Designing a nanobody against a Shewanella ABM domain-containing protein

The site on this ABM domain-containing protein from Shewanella poses a mixed chemical problem. It spans helix and strand, with aliphatic and aromatic side chains lying among polar and charged ones. A binder has to cover nonpolar surface without stripping water from polar groups that it cannot partner. The structures and binding effects described here all come from a model, and nothing has been measured at the bench.

Target sequence: MKITVFAQIKAHSGQSDALFNILKQLVSDTHTEAGCVEYTLHRSLDNANHFWMYEVWQSQAALDAHMASHHFNAFVVASEALVEKVEIHKSYAC

Starting nanobody: QVQLQESGGGLVQPGGSLRLSCAASGFTLSEYWMYWVRQAPEKGLEWVSTIADRSNNTYYKDSVKGRFTVSRDNAKNTLYLQMNSLKPEDAAQYYCARPEDGSFLLKYRGQGTQVTVSS

A model of the two together, with the target as the first chain:
């Protein structure tokens, strides 16, 4: 069953450009994963410090493989000082 | 209250071994993806190892793969990092980390434990 993820990622004030750069790299690396159906970065029209990642994964196993990947784990550590808040919502398309 | 306490660091010679422990309280370890990260002097945080929730699948940075093993003991609510064949580049302060709920942010870490590898 495909899994849809909506992730809101809010940068610390003054860090949004640095965060944007590492998010772009994460998008590029994530597209190399066989289980990745969709992985699209969005920047909020209301607040340039706010980002959304729209993701579709072929299965829970594909999402777990993403969470296990070197590029995701490196991103998690690299983003720690740049990100104020993250909210992740998992769903399925009806 | 979520708390993490690392221990087991020390001084070893190159090629030596150490086993790090991370005692967790205020939450059930097996319900979370747990991380080992490290920081050398004047460097940023570096990812070392991850253990998945429930499945206990383990993942490693390439440079430590085959030398380090992450595991957990659910009865003791304790995470471990077995470090073998240690190299000078492994010297760092080591932290276990847990993400914030509904997030990837590694909000929870202990004070860390120092690993020193002397030549």
């Amino acid at each position: 069953m495909k899994i849809t993820v909506f992730a809101q990622i809010k940068a610390h004030s003054g860090q949004s450009d640095a965060l944007f750069n590492i998010l772009k790299q994460l998008v590029s690396d994530t597209h190399t994963e066989a289980g990745c159906v969709e992985y699209t970065l969005h920047r909020s029209l209301d607040n340039a410090n706010h980002f959304w990642m729209y993701e579709v994964w072929q299965s829970q196993a594909a999402l777990d493989a993403h969470m296990a990947s070197h590029h995701f784990n490196a991103f998690v550590v690299a983003s720690e000082a740049l990100v104020e808040k993250v909210e992740i919502h998992k769903s399925y398309a009806c | 209250q979520v708390q993490l306490q690392e221990s087991g660091g020390g001084l070893v010679q190159p090629g030596g071994s150490l086993r790090l422990s991370c005692a967790a309280s205020g939450f059930t370890l097996s319900e979370y993806w747990m991380y080992w990260v490290r920081q050398a002097p004047e460097k940023g945080l570096e990812w070392v190892s991850t253990i998945a929730d429930r499945s206990n699948n383990t993942y490693y940075k390439d440079s430590v793969k085959g030398r380090f093993t992450v595991s957990r003991d659910n009865a003791k609510n304790t995470l471990y990092l077995q470090m073998n064949s240690l190299k000078p580049e492994d010297a760092a302060q080591y932290y276990c980390a847990r993400p914030e709920d509904g997030s990837f942010l590694l909000k929870y870490r202990g004070q860390g434990t120092q690993v020193t590898v002397s030549s």

Residues are numbered sequentially along each chain, not by an antibody scheme. At the start, the binder's CDR1, CDR2 and framework meet the target's helices, while CDR3 touches both helix and strand, and framework R109 forms a salt bridge with target E80. Mutations are always in the binder. Each mutant is made from and compared with the current lead, initially the starting nanobody.

Y35G+S103R removes a CDR1 tyrosine that grazes target F72 and N73 and enlarges a CDR3 serine resting on target V86. Predicted binding is much weaker. G35 has no lasting contact, and R103 only brushes target F72. The missing ring or the long, charged arginine could each be responsible.

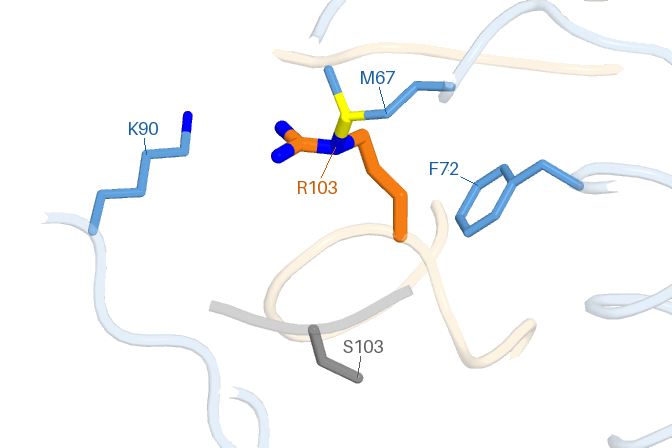
S103R near target M67, F72 and K90, with the old binder laid onto the new pose, the old side chain gray, the new one orange and target residues blue. Dashes in these pictures mark polar contacts in a single prediction; only those that persist from model to model count as bonds in the text.

F104M+L105V changes two CDR3 residues: F104 sits among target I9, F72, F75, V76 and V86, and L105 lies along target V83, K85 and V86. The mutant comes out far behind in the prediction. M104 meets target F72, V76 and I88, V105 keeps only V86, and the salt bridge from binder R109 to target E80 disappears. Both replacements are nonpolar, which suggests that shape and reach matter as well as hydrophobicity.

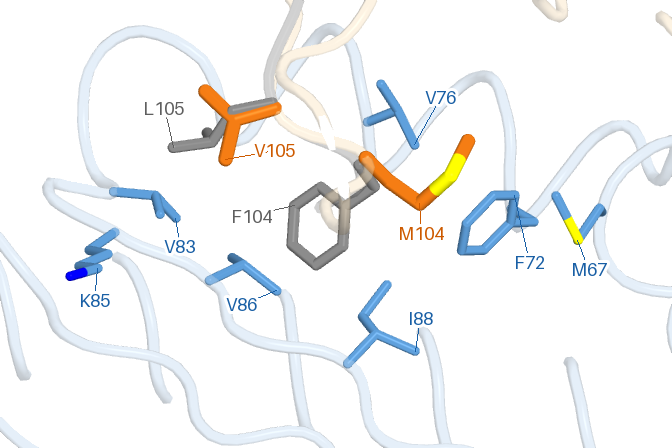
F104M+L105V with target F72, V76, V83, K85, V86 and I88.

In CDR1, W33V+Y35Q replaces the tryptophan covering target D64, M67 and A68 and the tyrosine skimming target F72 and N73. The modelled interaction gets weaker. Q35 gains a hydrogen bond to target N73, but V33 makes no stable contact, so the new bond apparently fails to repay the lost aromatic surface.

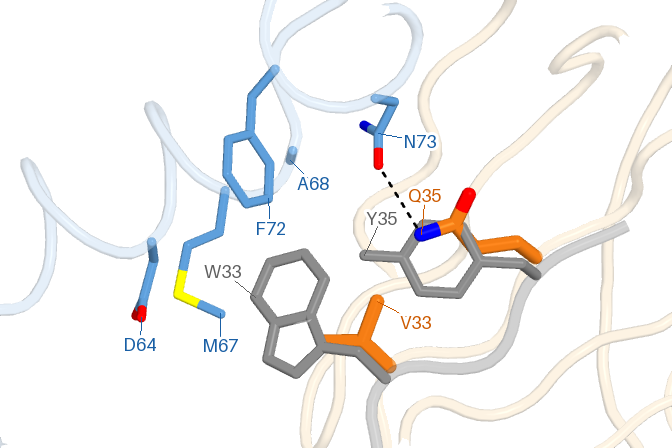
W33V+Y35Q with target D64, M67, A68, F72 and N73.

F104L alters only the ring lodged among target I9, F72, F75, V76 and V86. It is predicted to be very harmful. Leucine touches just F72 and I88 of the target, and a new hydrogen bond from binder S103 to the backbone of target V86 does not compensate. The broad phenyl ring probably fills the space between helix and strand as a branched chain cannot.

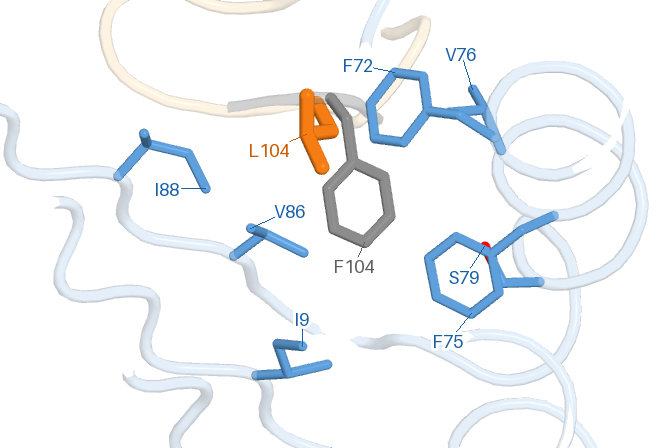
F104L with target I9, F72, F75, V76, V86 and I88.

S103F+L105Y puts aromatic rings in place of the serine on target V86 and the leucine on target V83, K85 and V86. This mutant is predicted to bind worse. F103 reaches target M67 and K90, while Y105 contacts target V83, E84 and V86 and hydrogen-bonds to the E84 backbone. However, the backbone hydrogen bond between binder G102 and target I88 is lost, perhaps because the added bulk shifts the loop.

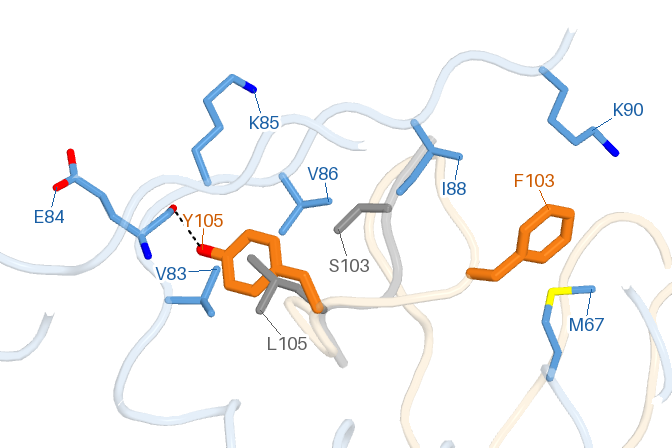
S103F+L105Y with target M67, V83, E84, V86, I88 and K90.

S103Y+F104H enlarges the serine beside target V86 and exchanges the phenylalanine in the nonpolar cluster around target F72 and F75. The modelled interaction gets far weaker. Y103 leans on target M67, and H104 touches target F72, V86 and I88 but loses I9, F75 and V76. A smaller, polar ring plausibly suits this cluster poorly, though the tyrosine may share the blame.

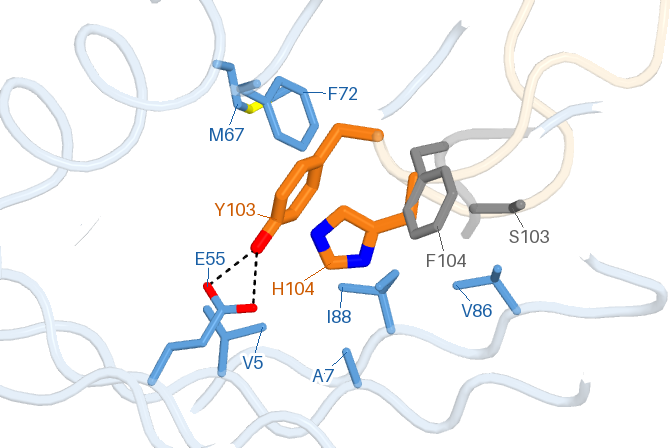
S103Y+F104H with target M67, F72, V86 and I88.

F104I+L106H replaces the same phenylalanine together with L106, its CDR3 neighbour on target V76. The pair comes out behind in the prediction. I104 contacts target F72, F75, V76 and I88 but misses I9 and V86, while H106 stays on V76. Incomplete filling of the cluster is again a likely cost, but it cannot be separated from that of a polar side chain at 106.

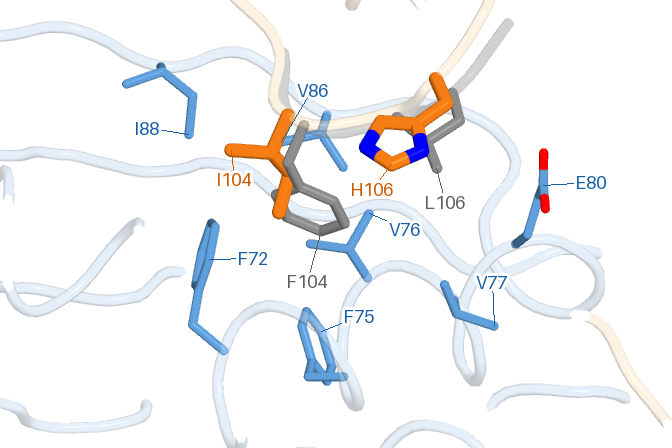
F104I+L106H with target F72, F75, V76, V86 and I88.

G102N adds a side chain to the CDR3 glycine whose backbone hydrogen-bonds to that of target I88. Predicted binding is stronger, and the mutant becomes the current lead. N102 makes the same bond and nothing new, so the contacts do not explain the gain. Replacing glycine may limit the loop's flexibility, but that is conjecture.

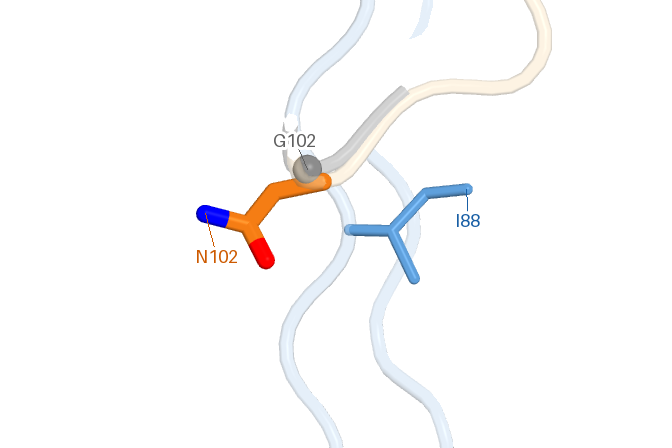
G102N beside target I88.

Y35H+N102F changes Y35, which in this lead rests against target V76, and the asparagine now paired with the backbone of target I88. The mutant comes out ahead in the prediction, and both mutations are carried forward. H35 lightly touches target N73, and F102 keeps the backbone bond. These contacts offer no clear reason, and this comparison alone credits neither mutation.

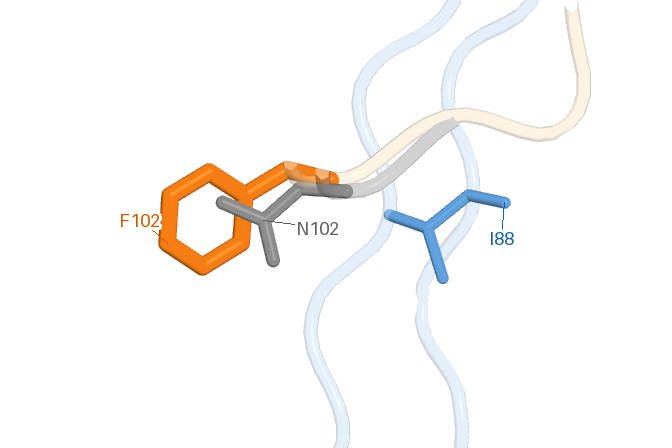
N102F beside target I88.

H35Y restores tyrosine in place of the histidine grazing target N73, leaving F102 as it is. The reversion is predicted to be harmful. Y35 makes only glancing contact with target F72, N73 and V76, and binder T50 gains a hydrogen bond to N73. Histidine is thus the favored residue of the two in this background, possibly because its smaller ring is easier to accommodate.

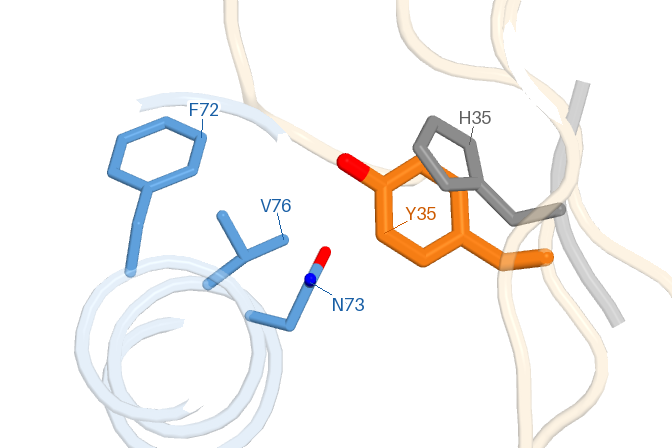
H35Y with target F72, N73 and V76.

Y59V+L106T shrinks the CDR2 tyrosine on target A68 and the leucine on target V76. The mutant is predicted to bind far worse. V59 still meets A68, but T106 only skims target V76 and E80. Binder W47 gains contact with target V77, and T50 a hydrogen bond to target N73, yet reduced nonpolar coverage at either mutated position probably outweighs these additions.

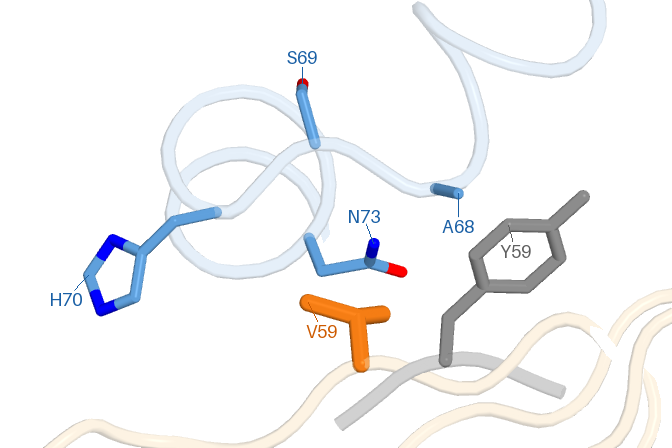
Y59V with target A68, S69, H70 and N73.

A52K+F102N lengthens a CDR2 alanine that has no lasting target contact and returns asparagine to the position bonded to target I88. The modelled interaction gets stronger, making this the current lead. K52 lies against target D64 and forms a salt bridge with it, while N102 retains the backbone bond. Charge pairing is the natural explanation, although the lysine is not tested alone.

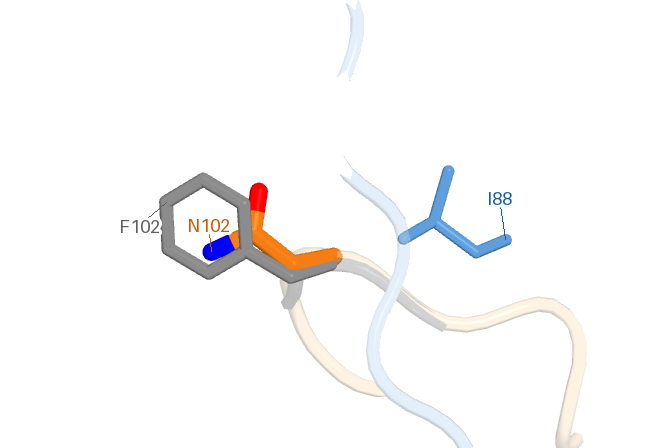
F102N beside target I88.

W33F+Y59L trims the tryptophan over target D64, M67 and A68 and the tyrosine that shares A68. Predicted binding is far weaker. F33 keeps M67 and A68 but loses D64, L59 moves to target S69 and H70, and binder T50 settles against target N73. The smaller side chains seem to cover this stretch less well, though their separate costs are unknown.

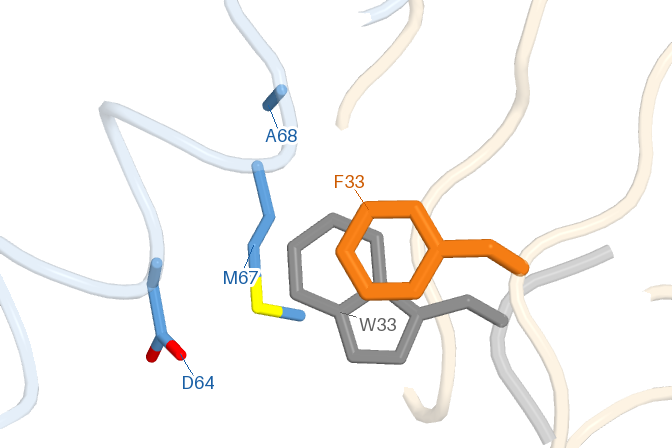
W33F with target D64, M67 and A68.

S103Y+L106H substitutes the serine on target V86 and the leucine on target V76. It falls far behind in the prediction. H106 remains on V76, and both Y103 and binder F104 now contact target I88. Binder N102 loses its backbone bond to I88, and L105 loses target K85. As with S103F+L105Y, a ring at 103 may be disturbing the loop's alignment with the strand.

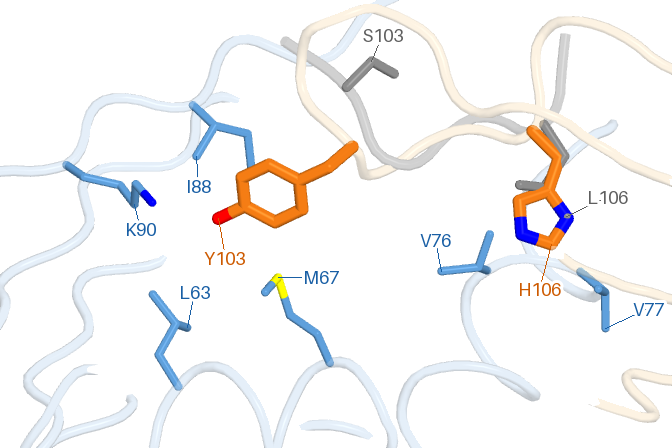
S103Y+L106H near target M67, V76, V77 and I88, with the old binder laid onto the new pose.

W33Y changes only the tryptophan spanning target D64, M67 and A68. The mutant is predicted to bind much worse. Y33 hydrogen-bonds to D64 and touches M67 but gives up A68. The breadth of the indole ring appears to be worth more here than an added polar bond, in keeping with the mutants that carry valine or phenylalanine.

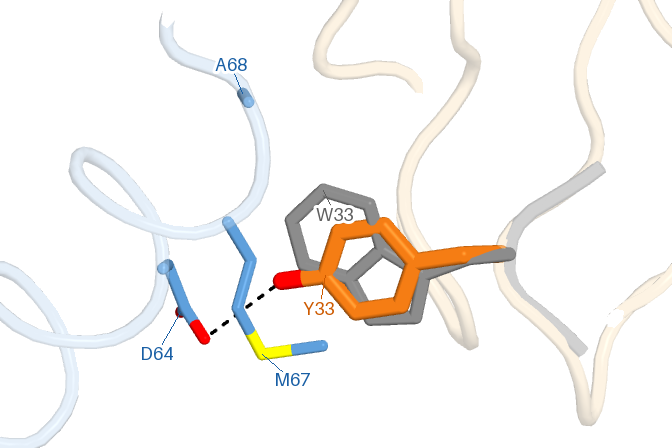
W33Y with target D64, M67 and A68.

N56D+N57D puts negative charges at two CDR2 positions with no persistent hold on the target. The pair is predicted to be harmless but no help, and it is not kept. Neither aspartate engages the target, which probably explains the indifference.

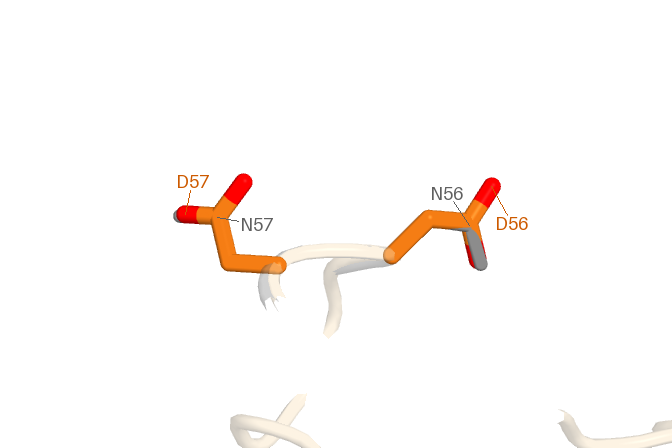
N56D+N57D, with no target residue close enough to be drawn.

N102D makes the same exchange at the residue paired with the backbone of target I88. Predicted binding is essentially unchanged, and the current lead stands. D102 preserves that bond, as is reasonable for a contact that does not use the side chain.

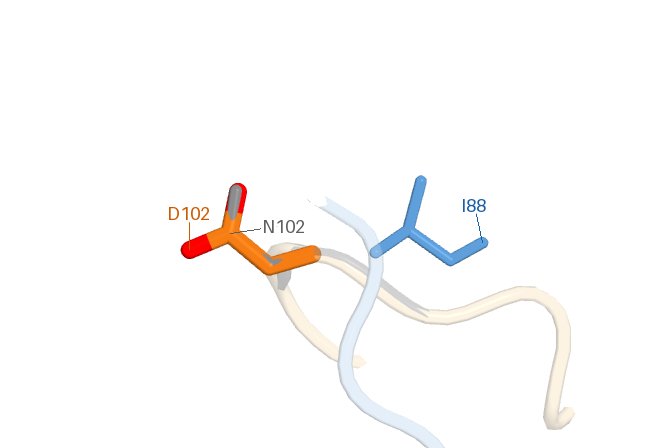
N102D beside target I88.

The best design overall is the lead produced by A52K+F102N. It differs from the start by Y35H+A52K+G102N, is predicted to bind far better, and has a confidently modelled interface.

Final nanobody: QVQLQESGGGLVQPGGSLRLSCAASGFTLSEYWMHWVRQAPEKGLEWVSTIKDRSNNTYYKDSVKGRFTVSRDNAKNTLYLQMNSLKPEDAAQYYCARPEDNSFLLKYRGQGTQVTVSS

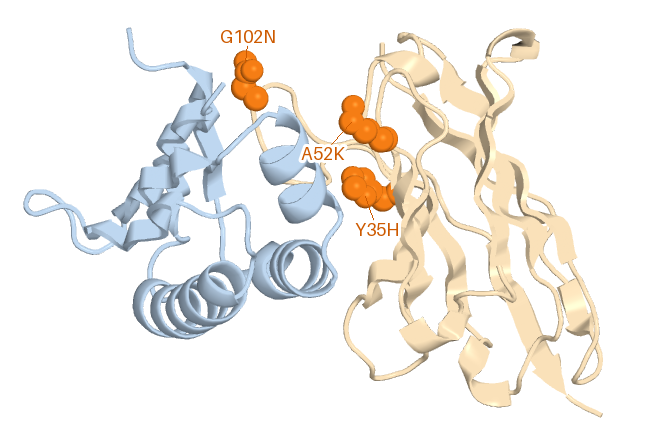
The final complex, with the target pale blue, the binder pale orange and the side chains that differ from the start as orange spheres.

The predictions favor a binder with two aromatic anchors: tryptophan at 33 across target D64, M67 and A68, and phenylalanine at 104 among target I9, F72, F75, V76 and V86. They also favor a CDR3 lying along the target strand, with a backbone bond from 102 to target I88, where asparagine and aspartate serve about equally. On the evidence of paired mutations, serine suits 103, leucine suits 105 and 106, and tyrosine suits 59. Histidine is preferred to tyrosine at 35, and lysine at 52 probably helps by pairing with target D64. The framework completes the modelled interface, with L45 on target V77, W47 on target H70, N73 and V77, and R109 opposite target E80, although these positions are never varied.

The predictions argue against shrinking either anchor, even for a new hydrogen bond, and against bulk at 103, which appears only in mutants that fall behind. Extra contacts are no guarantee of stronger predicted binding when they come at the expense of existing nonpolar fit or backbone pairing.